Designing a minibinder against a Calx-beta domain

The exposed edge of a beta sheet poses a double chemical problem: its backbone needs hydrogen-bond partners in the proper register, while the greasy and charged side chains nearby each need suitable company. Here that problem came from a Calx-beta domain-containing protein of Halobacteria, paired with a 74-residue minibinder. Every structure and binding effect described here was a computational prediction, never a measurement.

The target sequence was: MATASFTTADATRNSAVDVTSDELSAHSLDVASSVYINSTGPLVNVTNRLGQDVTITVALRSDSQHIGDLVVDGTVVGNATSFTLTKGATRTVDIEIPDDSSLSDETVYFSVDASAPGLEVTAPDRRASVNE

The starting binder was: DIIIINIRDISNGGKTRVKAKAELVESISFVKSGNSHTLIVKFKDGSELVIEMPLPKDDASKIELTIEEVPENQ

Computed backbone of the complex, before any changes:
């Protein structure tokens, strides 16, 4: 059973949100459920469904920076990266994880931020399980 | 005006926040499907923002959602 809380204020105005079950065809932000040691593979796939260019920042949370490095288009970019997506474009951010079995069963935490004129999105608690 | 959407996983303290100029927004939907929730913001130009928020198995019902519309600030 789901519980949702809604508030309304007039100097600030809350709108009622329609909570329904639905089938979704595509996601702007698609996070891998698992990533793997001794490999480079997808961590998050970002699609720009906006009518304008968007600047995306993906960053490993400080307590996850020991797990691996972000990779974009085959280039290791470290623990954070920013890029611009034109409208309709998709970009995958991979993670490269060393051959270190002590990392198995950890969770990699990361943030995704998106910015465009008139729009800011902050998603700081995305995660994937680290498996062998 | 600015629309501010805050979604919070009360059990784990996780957050997602969207700030958008209210004049650009056509509708806001929060869709629950199995063990995940999806925020959909449709814009007047026909574009959209679709954000999936997977939930821990044991606490799927502990999402707090607020939507506010505030005057623009400097």
């Amino acid at each position: 059973m789901a519980t949702a809380s809604f508030t309304t204020a007039d100097a600030t105005r809350n709108s009622a949100v329609d909570v329904t079950s639905d089938e979704l065809s595509a996601h702007s932000l698609d996070v891998a459920s698992s990533v793997y040691i001794n490999s480079t593979g997808p961590l998050v796939n970002v699609t720009n469904r906006l009518g304008q260019d968007v600047t995306i920042t993906v960053a490993l949370r400080s307590d996850s920076q020991h797990i691996g490095d972000l990779v974009v288009d085959g280039t290791v970019v470290g623990n954070a990266t920013s890029f611009t997506l034109t409208k309709g474009a998709t970009r995958t951010v991979d993670i490269e994880i060393p051959d270190d079995s002590s990392l198995s069963d950890e969770t990699v935490y990361f943030s995704v931020d998106a910015s465009a004129p008139g729009l800011e999105v902050t998603a700081p608690d995305r995660r994937a399980s680290v498996n062998e | 005006d600015i629309i501010i959407i805050n979604i919070r996983d009360i059990s784990n303290g996780g957050k997602t926040r969207v700030k958008a100029k209210a004049e650009l927004v056509e509708s806001i939907s929060f869709v629950k499907s199995g063990n995940s929730h999806t925020l959909i913001v449709k814009f007047k130009d026909g574009s959209e923002l679709v954000i999936e928020m997977p939930l821990p198995k044991d606490d799927a019902s502990k999402i707090e959602l607020t939507i506010e519309e505030v005057p623009e600030n400097q």

At the outset, the binder's second strand paired with the target backbone at G118, E120 and T122, and its fifth strand with target S28 and R49. Binder V18, F43 and L49 rested on a hydrophobic patch formed by target L50, L119 and V121. Each mutant was made from, and compared with, the best design so far, the incumbent.

The first replacement was I to S at position 51, in the fifth strand, where isoleucine grazed target L29, V121 and R126. Put simply, it was predicted to make the binder stick less tightly, and it was dropped. No reliable pose emerged. Perhaps the small, polar serine deprived the strand of hydrophobic support.

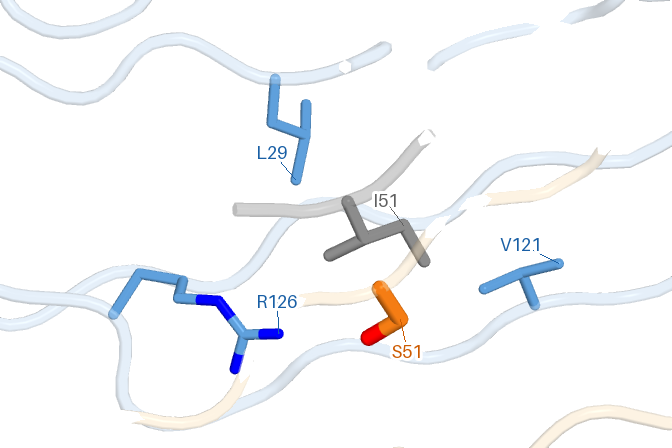
I to S at position 51, with the old side chain gray, the new one orange, and target L29, V121 and R126 blue. Here and below, any dashes link polar atoms that lie close in one sampled model; the text counts only contacts that most of the models share.

Next came K to Y at position 42, in the fourth strand, where lysine had no steady target partner. The mutation boosted predicted affinity, and this mutant became the incumbent. Tyrosine found no steady partner either, but binder V50 now leaned on target R49, suggesting an indirect benefit.

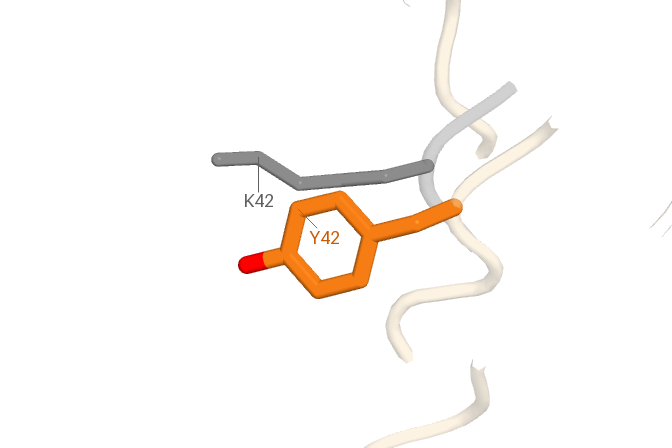
K to Y at position 42, with no target residue near enough to draw.

K to E at position 15 reversed the charge of a loop residue that lay against target P124 and made a backbone hydrogen bond to R126. The change seemed to do nothing to modelled binding and was not kept. The pose shifted, and glutamate only brushed target T122, A123, P124 and R126, so the lysine's contacts appeared dispensable.

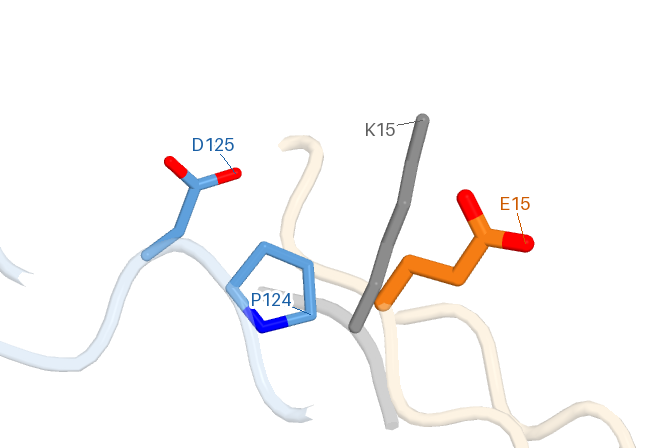
K to E at position 15, beside target P124 and D125.

One mutant combined R to D at position 17, L to M at position 49 and L to V at position 65. The original residues respectively paired with the backbone of target T122, rested on V121, and skimmed S5 and V17. The binder bearing these replacements performed like the incumbent in the predictions and did not displace it. Aspartate kept the pairing, methionine added target L119, and valine grazed T8, while binder V50 lost its packing against target R49. Gains and losses may have cancelled.

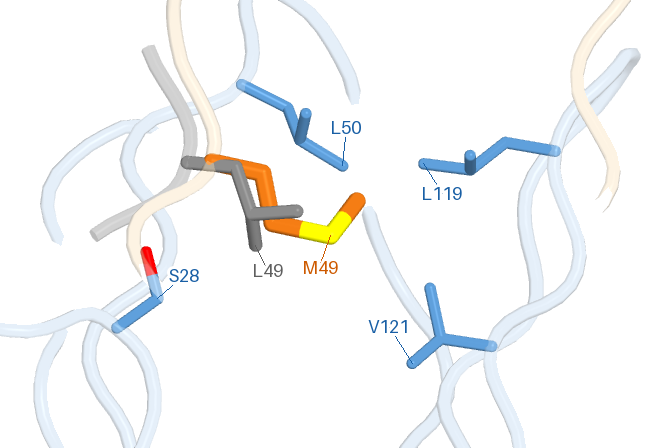
L to M at position 49, among target S28, L50, L119 and V121.

Another joined R to H at position 17, T to L at position 66 and E to M at position 68. Of the old residues, only the arginine had a steady contact, its backbone pairing with target T122. The model expected binding to hold, and the incumbent stayed. Histidine preserved that pairing, leucine just reached target S5, and methionine found no lasting partner, consistent with a largely unaltered interface.

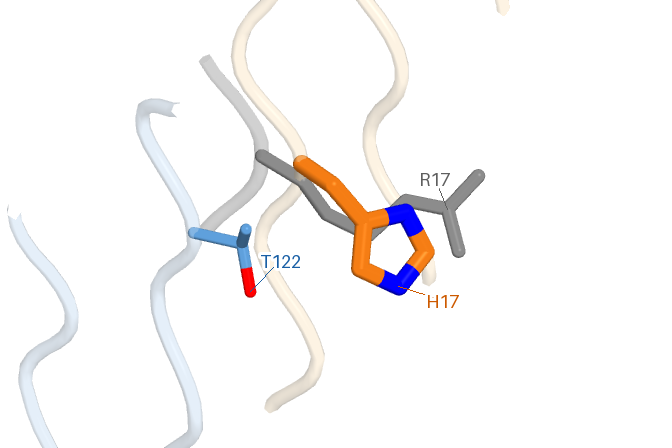
R to H at position 17, opposite target T122.

K to R at position 19 concerned a second-strand residue paired with the backbone of target E120. With arginine in place, the computed binder plausibly bound just as well, leaving the incumbent unchanged. Both the pairing and the positive charge survived, which probably explained the tie.

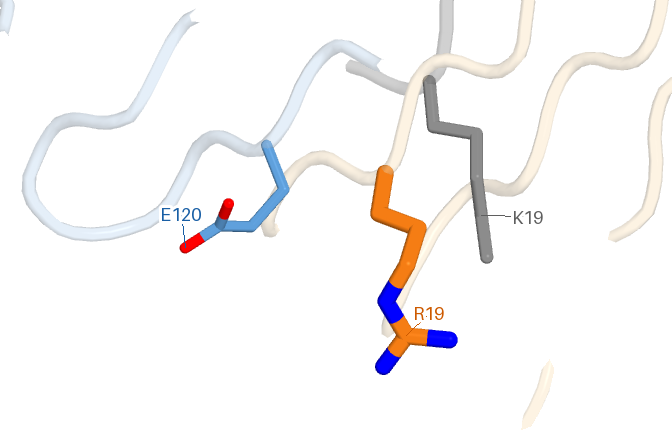
K to R at position 19, opposite target E120.

I to V at position 63 shortened a loop residue with no persistent target contact. In short, the binder was predicted to stick just as before, and the replacement was set aside. In a shifted pose, valine brushed target A4 and S5, and binder E52 gained a backbone hydrogen bond to target R126, apparently to little net effect.

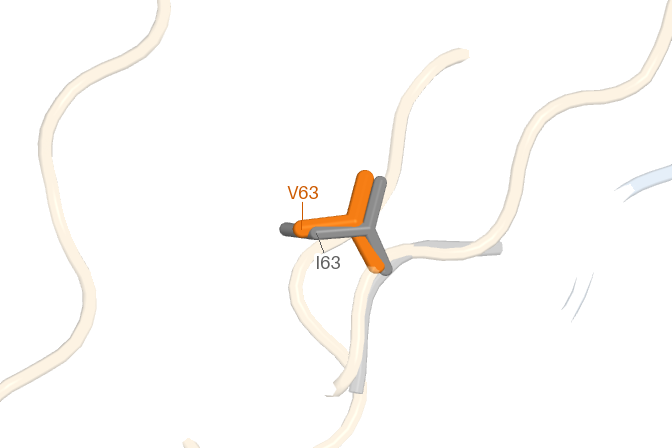
I to V at position 63, with the old binder laid onto the new pose and no target residue close enough to draw.

Then came K to T at position 15, K to R at position 19 and E to D at position 48. Binder K15 touched target P124 and R126, binder K19 paired with target E120, and binder E48 held target R49 through backbone pairing, packing and a salt bridge. Together the mutations raised predicted affinity, and all were carried forward.

The pose moved, leaving threonine lightly against target T122 through R126. Arginine kept its pairing, and aspartate retained only the salt bridge. Binder E52 also no longer sat near the like charge of target D30. That relief may have helped, but no single replacement could take the credit.

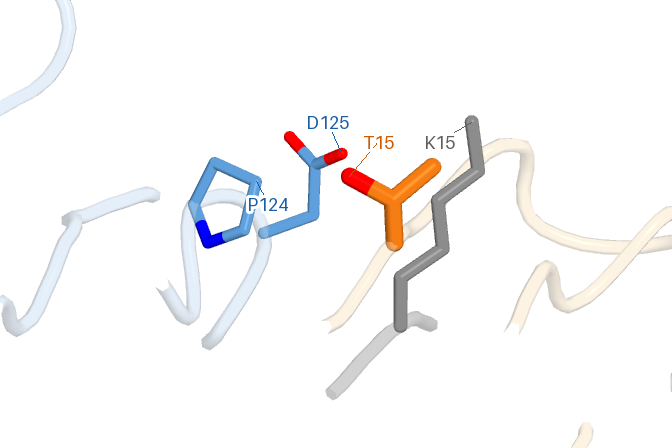
K to T at position 15, beside target P124 and D125.

The following mutant carried L to Y at position 49, E to K at position 52 and L to Y at position 65. The leucines had rested on target V121 and F6 respectively, while the glutamate packed against target H27 and hydrogen-bonded to it and to R126. These changes seemed to hurt computed binding and were discarded. In a shifted pose, binder Y49 spread across target S28, L50, A114, L119 and V121, lysine kept only the H27 packing, and binder Y65 grazed target F6 and D10. Crowding or lost hydrogen bonds could have been responsible.

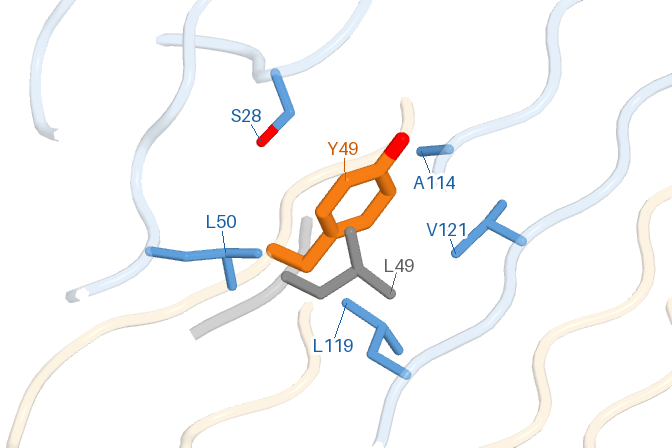
L to Y at position 49, among target S28, L50, A114, L119 and V121.

G to S at position 13 arrived with F to R at position 43 and S to R at position 47. The glycine had skimmed target D125, the phenylalanine covered L50 and L119, and the serine lay against L50. The binder bearing them fell far below the incumbent in predicted binding and was dropped. No dependable pose was found. Placing charged arginines against a hydrophobic patch was a likely cause, though the replacements were not tested separately.

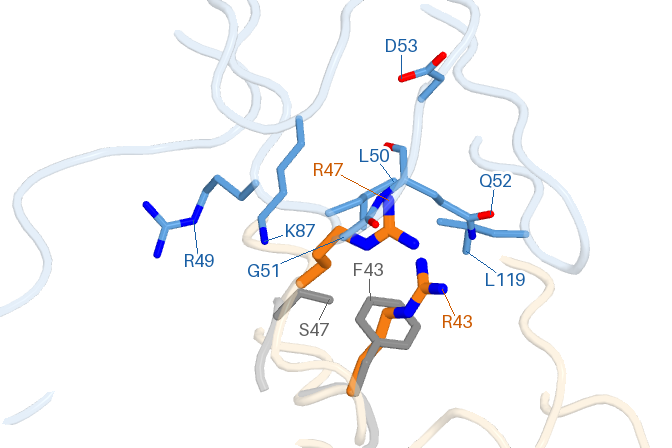
F to R at position 43 and S to R at position 47, laid onto the earlier pose near target R49, L50, G51 and L119.

L to E at position 24 altered a loop residue nestled against target G118. The model expected binding to fall steeply, so leucine stayed. Glutamate made no steady contact and the pose shifted, with binder F43 leaving target L119 and binder F30 meeting target F6. The leucine had probably helped seat this end of the hydrophobic interface, a job ill suited to a carboxylate.

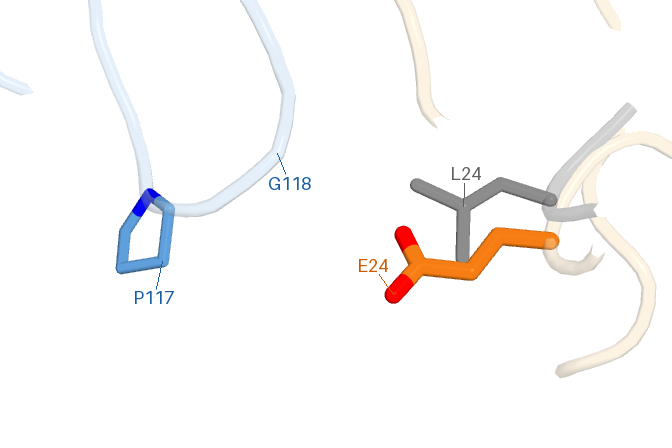
L to E at position 24, near target P117 and G118.

Next, R to K at position 19 and D to E at position 48 restored starting residues, alongside L to I at position 65. The outgoing residues respectively paired with target E120, formed a salt bridge with R49, and rested on F6. With these in place, the modelled binder plausibly bound worse, and the incumbent stood. Lysine kept the pairing, and glutamate regained backbone pairing and packing with target R49. However, the pose shifted, isoleucine lost target F6, and binder E52 again approached target D30. Those costs may have outweighed the recovered contacts.

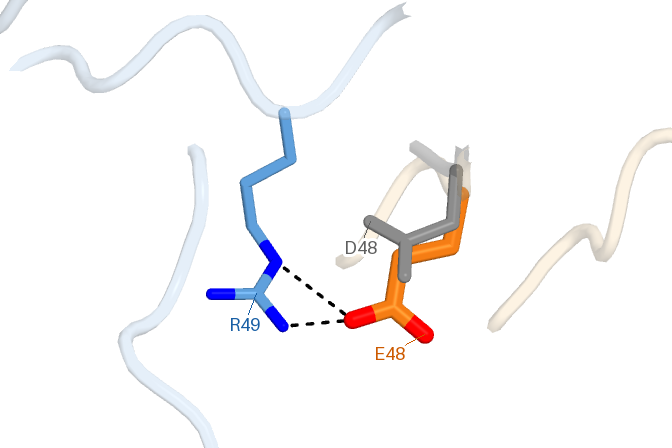
D to E at position 48, beside target R49.

E to M at position 52 removed a charge from the residue that lay against target H27 and hydrogen-bonded to it and to R126. Put simply, the binder was expected to stick as tightly as before, and glutamate was retained. Methionine kept only the packing, while a shift in pose gave binder N12 a backbone hydrogen bond to target R127. The glutamate's hydrogen bonds thus seemed replaceable.

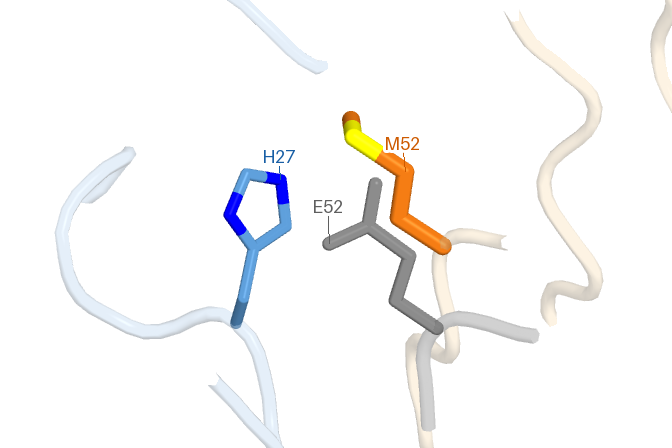
E to M at position 52, against target H27.

R to L at position 17 revisited the second-strand residue paired with target T122. The mutation greatly boosted predicted affinity, giving a new incumbent. Leucine made the same backbone pairing, but the pose shifted and the preceding loop gained backbone hydrogen bonds, from binder I10 to target R127 and from binder G13 and G14 to target R126. Losing positive charge was unlikely to be the whole explanation, since aspartate and histidine had brought no gain here, albeit in combined mutants. Leucine may have favored a seating that let the loop engage.

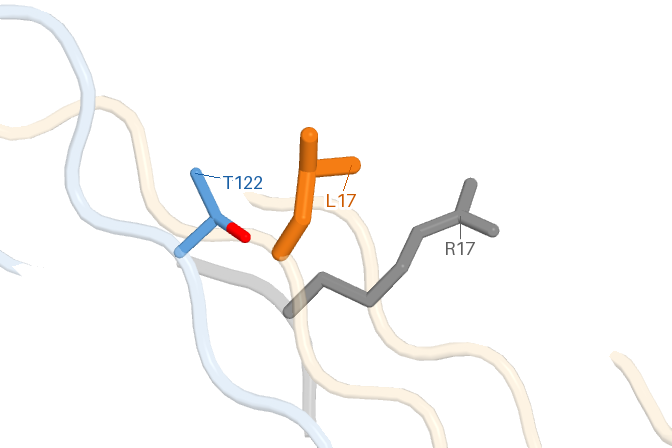
R to L at position 17, opposite target T122.

S to Y at position 47 enlarged a fifth-strand residue that touched target L50 and hydrogen-bonded to the backbone of G51. The change seemed to hurt predicted binding badly and was rejected. Tyrosine packed against target L50, G51 and K87 and hydrogen-bonded to K87, but the pose moved, and binder I10, G13 and G14 lost their hydrogen bonds. The bulky ring may have levered the binder out of position.

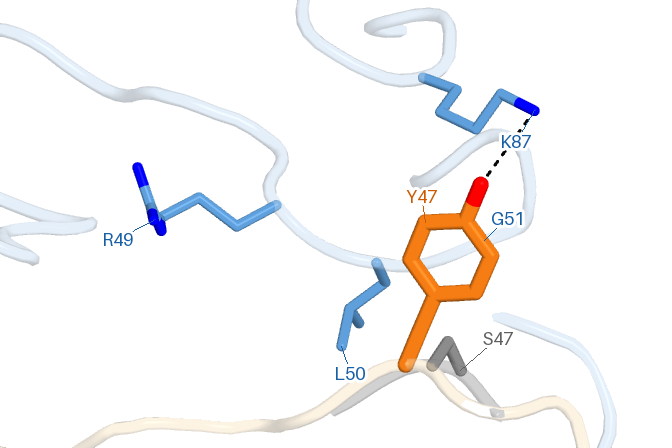
S to Y at position 47, with the old binder laid onto the new pose, near target R49, L50, G51 and K87.

G to E at position 14 added a side chain where glycine made a backbone hydrogen bond to target R126. The binder bearing it underperformed the incumbent by a wide predicted margin and was not kept. Glutamate packed against that arginine instead. In the shifted pose, binder I10, G13 and T15 lost hydrogen bonds, while binder N12, T66 and E68 reached target R127, S5 and T3 respectively. The loop probably depended on glycine's small size or backbone freedom.

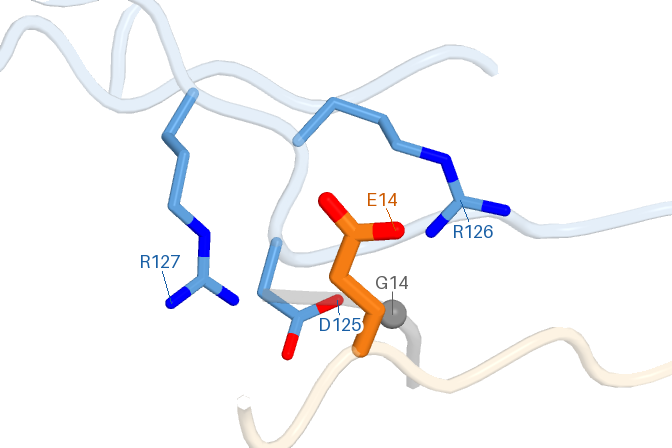
G to E at position 14, beside target D125, R126 and R127.

I to Y at position 67 changed a sixth-strand residue that by then had no steady target contact. The model expected binding to fall sharply, and isoleucine remained. Tyrosine had no steady partner either, so local contacts did not explain the result. The pose nevertheless shifted, trading the hydrogen bonds of binder I10, G13 and G14 for bonding between binder N12 and target R127.

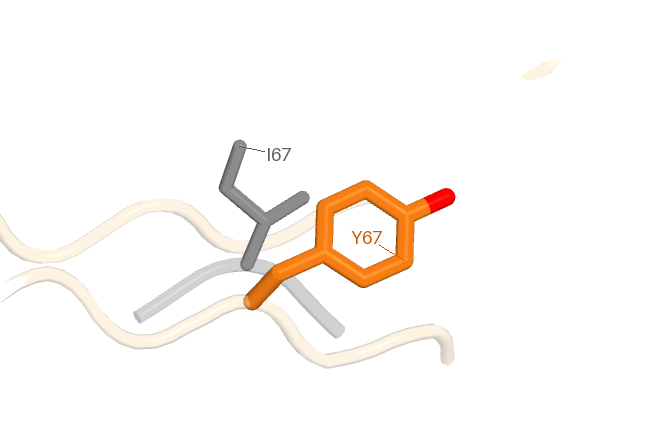
I to Y at position 67, with the old binder laid onto the new pose and no target residue within drawing range.

K to L at position 21 replaced a second-strand residue that both paired with and lay against target G118. With leucine there, the computed binder plausibly bound far worse, and lysine was kept. The local contacts survived, but the pose moved, and again binder I10, G13 and G14 let go as binder N12 bonded to target R127. The damage therefore appeared to be indirect.

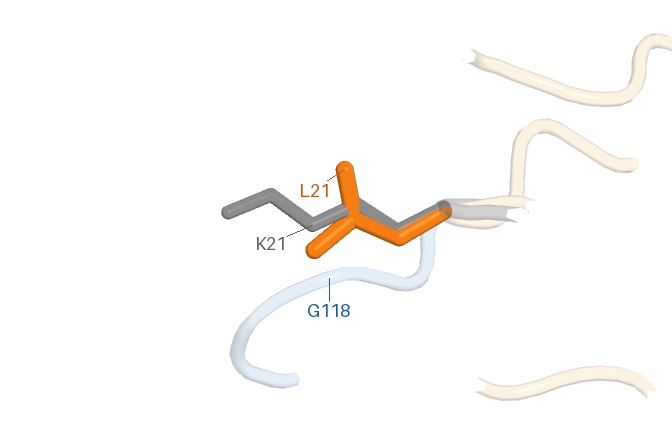
K to L at position 21, with the old binder laid onto the new pose, beside target G118.

The best design overall was the one that gained leucine at position 17, and its predicted binding was far better than that of the starting binder. It also carried K to T at position 15, K to R at position 19, K to Y at position 42 and E to D at position 48, and its interface was modelled with confidence.

Its sequence was: DIIIINIRDISNGGTTLVRAKAELVESISFVKSGNSHTLIVYFKDGSDLVIEMPLPKDDASKIELTIEEVPENQ

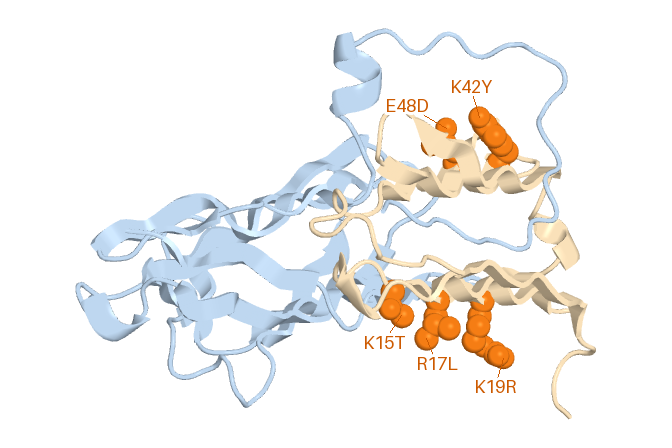
The whole final complex, with the target pale blue, the binder pale orange and side chains that differ from the start as orange spheres.

What the predictions favored against this target was backbone pairing around a hydrophobic center. Binder positions 17, 19 and 21 paired with target T122, E120 and G118, and binder V50 with target S28. Side chains mattered even there: leucine was preferred at 17 and lysine over leucine at 21, while lysine and arginine tied at 19 when compared alone. Nonpolar binder V18, L24, F43 and L49 covered target L50, G118, L119 and V121, probably supported by binder I51. At the rim, the favored binder had a small S47, an acidic D48 facing target R49, and glutamate or methionine at 52 against target H27. Its loop, through I10, G13, G14 and T15, hydrogen-bonded to target D125 through R127.

The predictions argued against charge at binder position 24 and, less certainly, at 43, against serine at 51, against tyrosine at 47 or 67, and against trading glycine for glutamate at 14. Extra contacts alone were a poor guide: once the loop had engaged, every replacement that dislodged it came with much weaker predicted binding.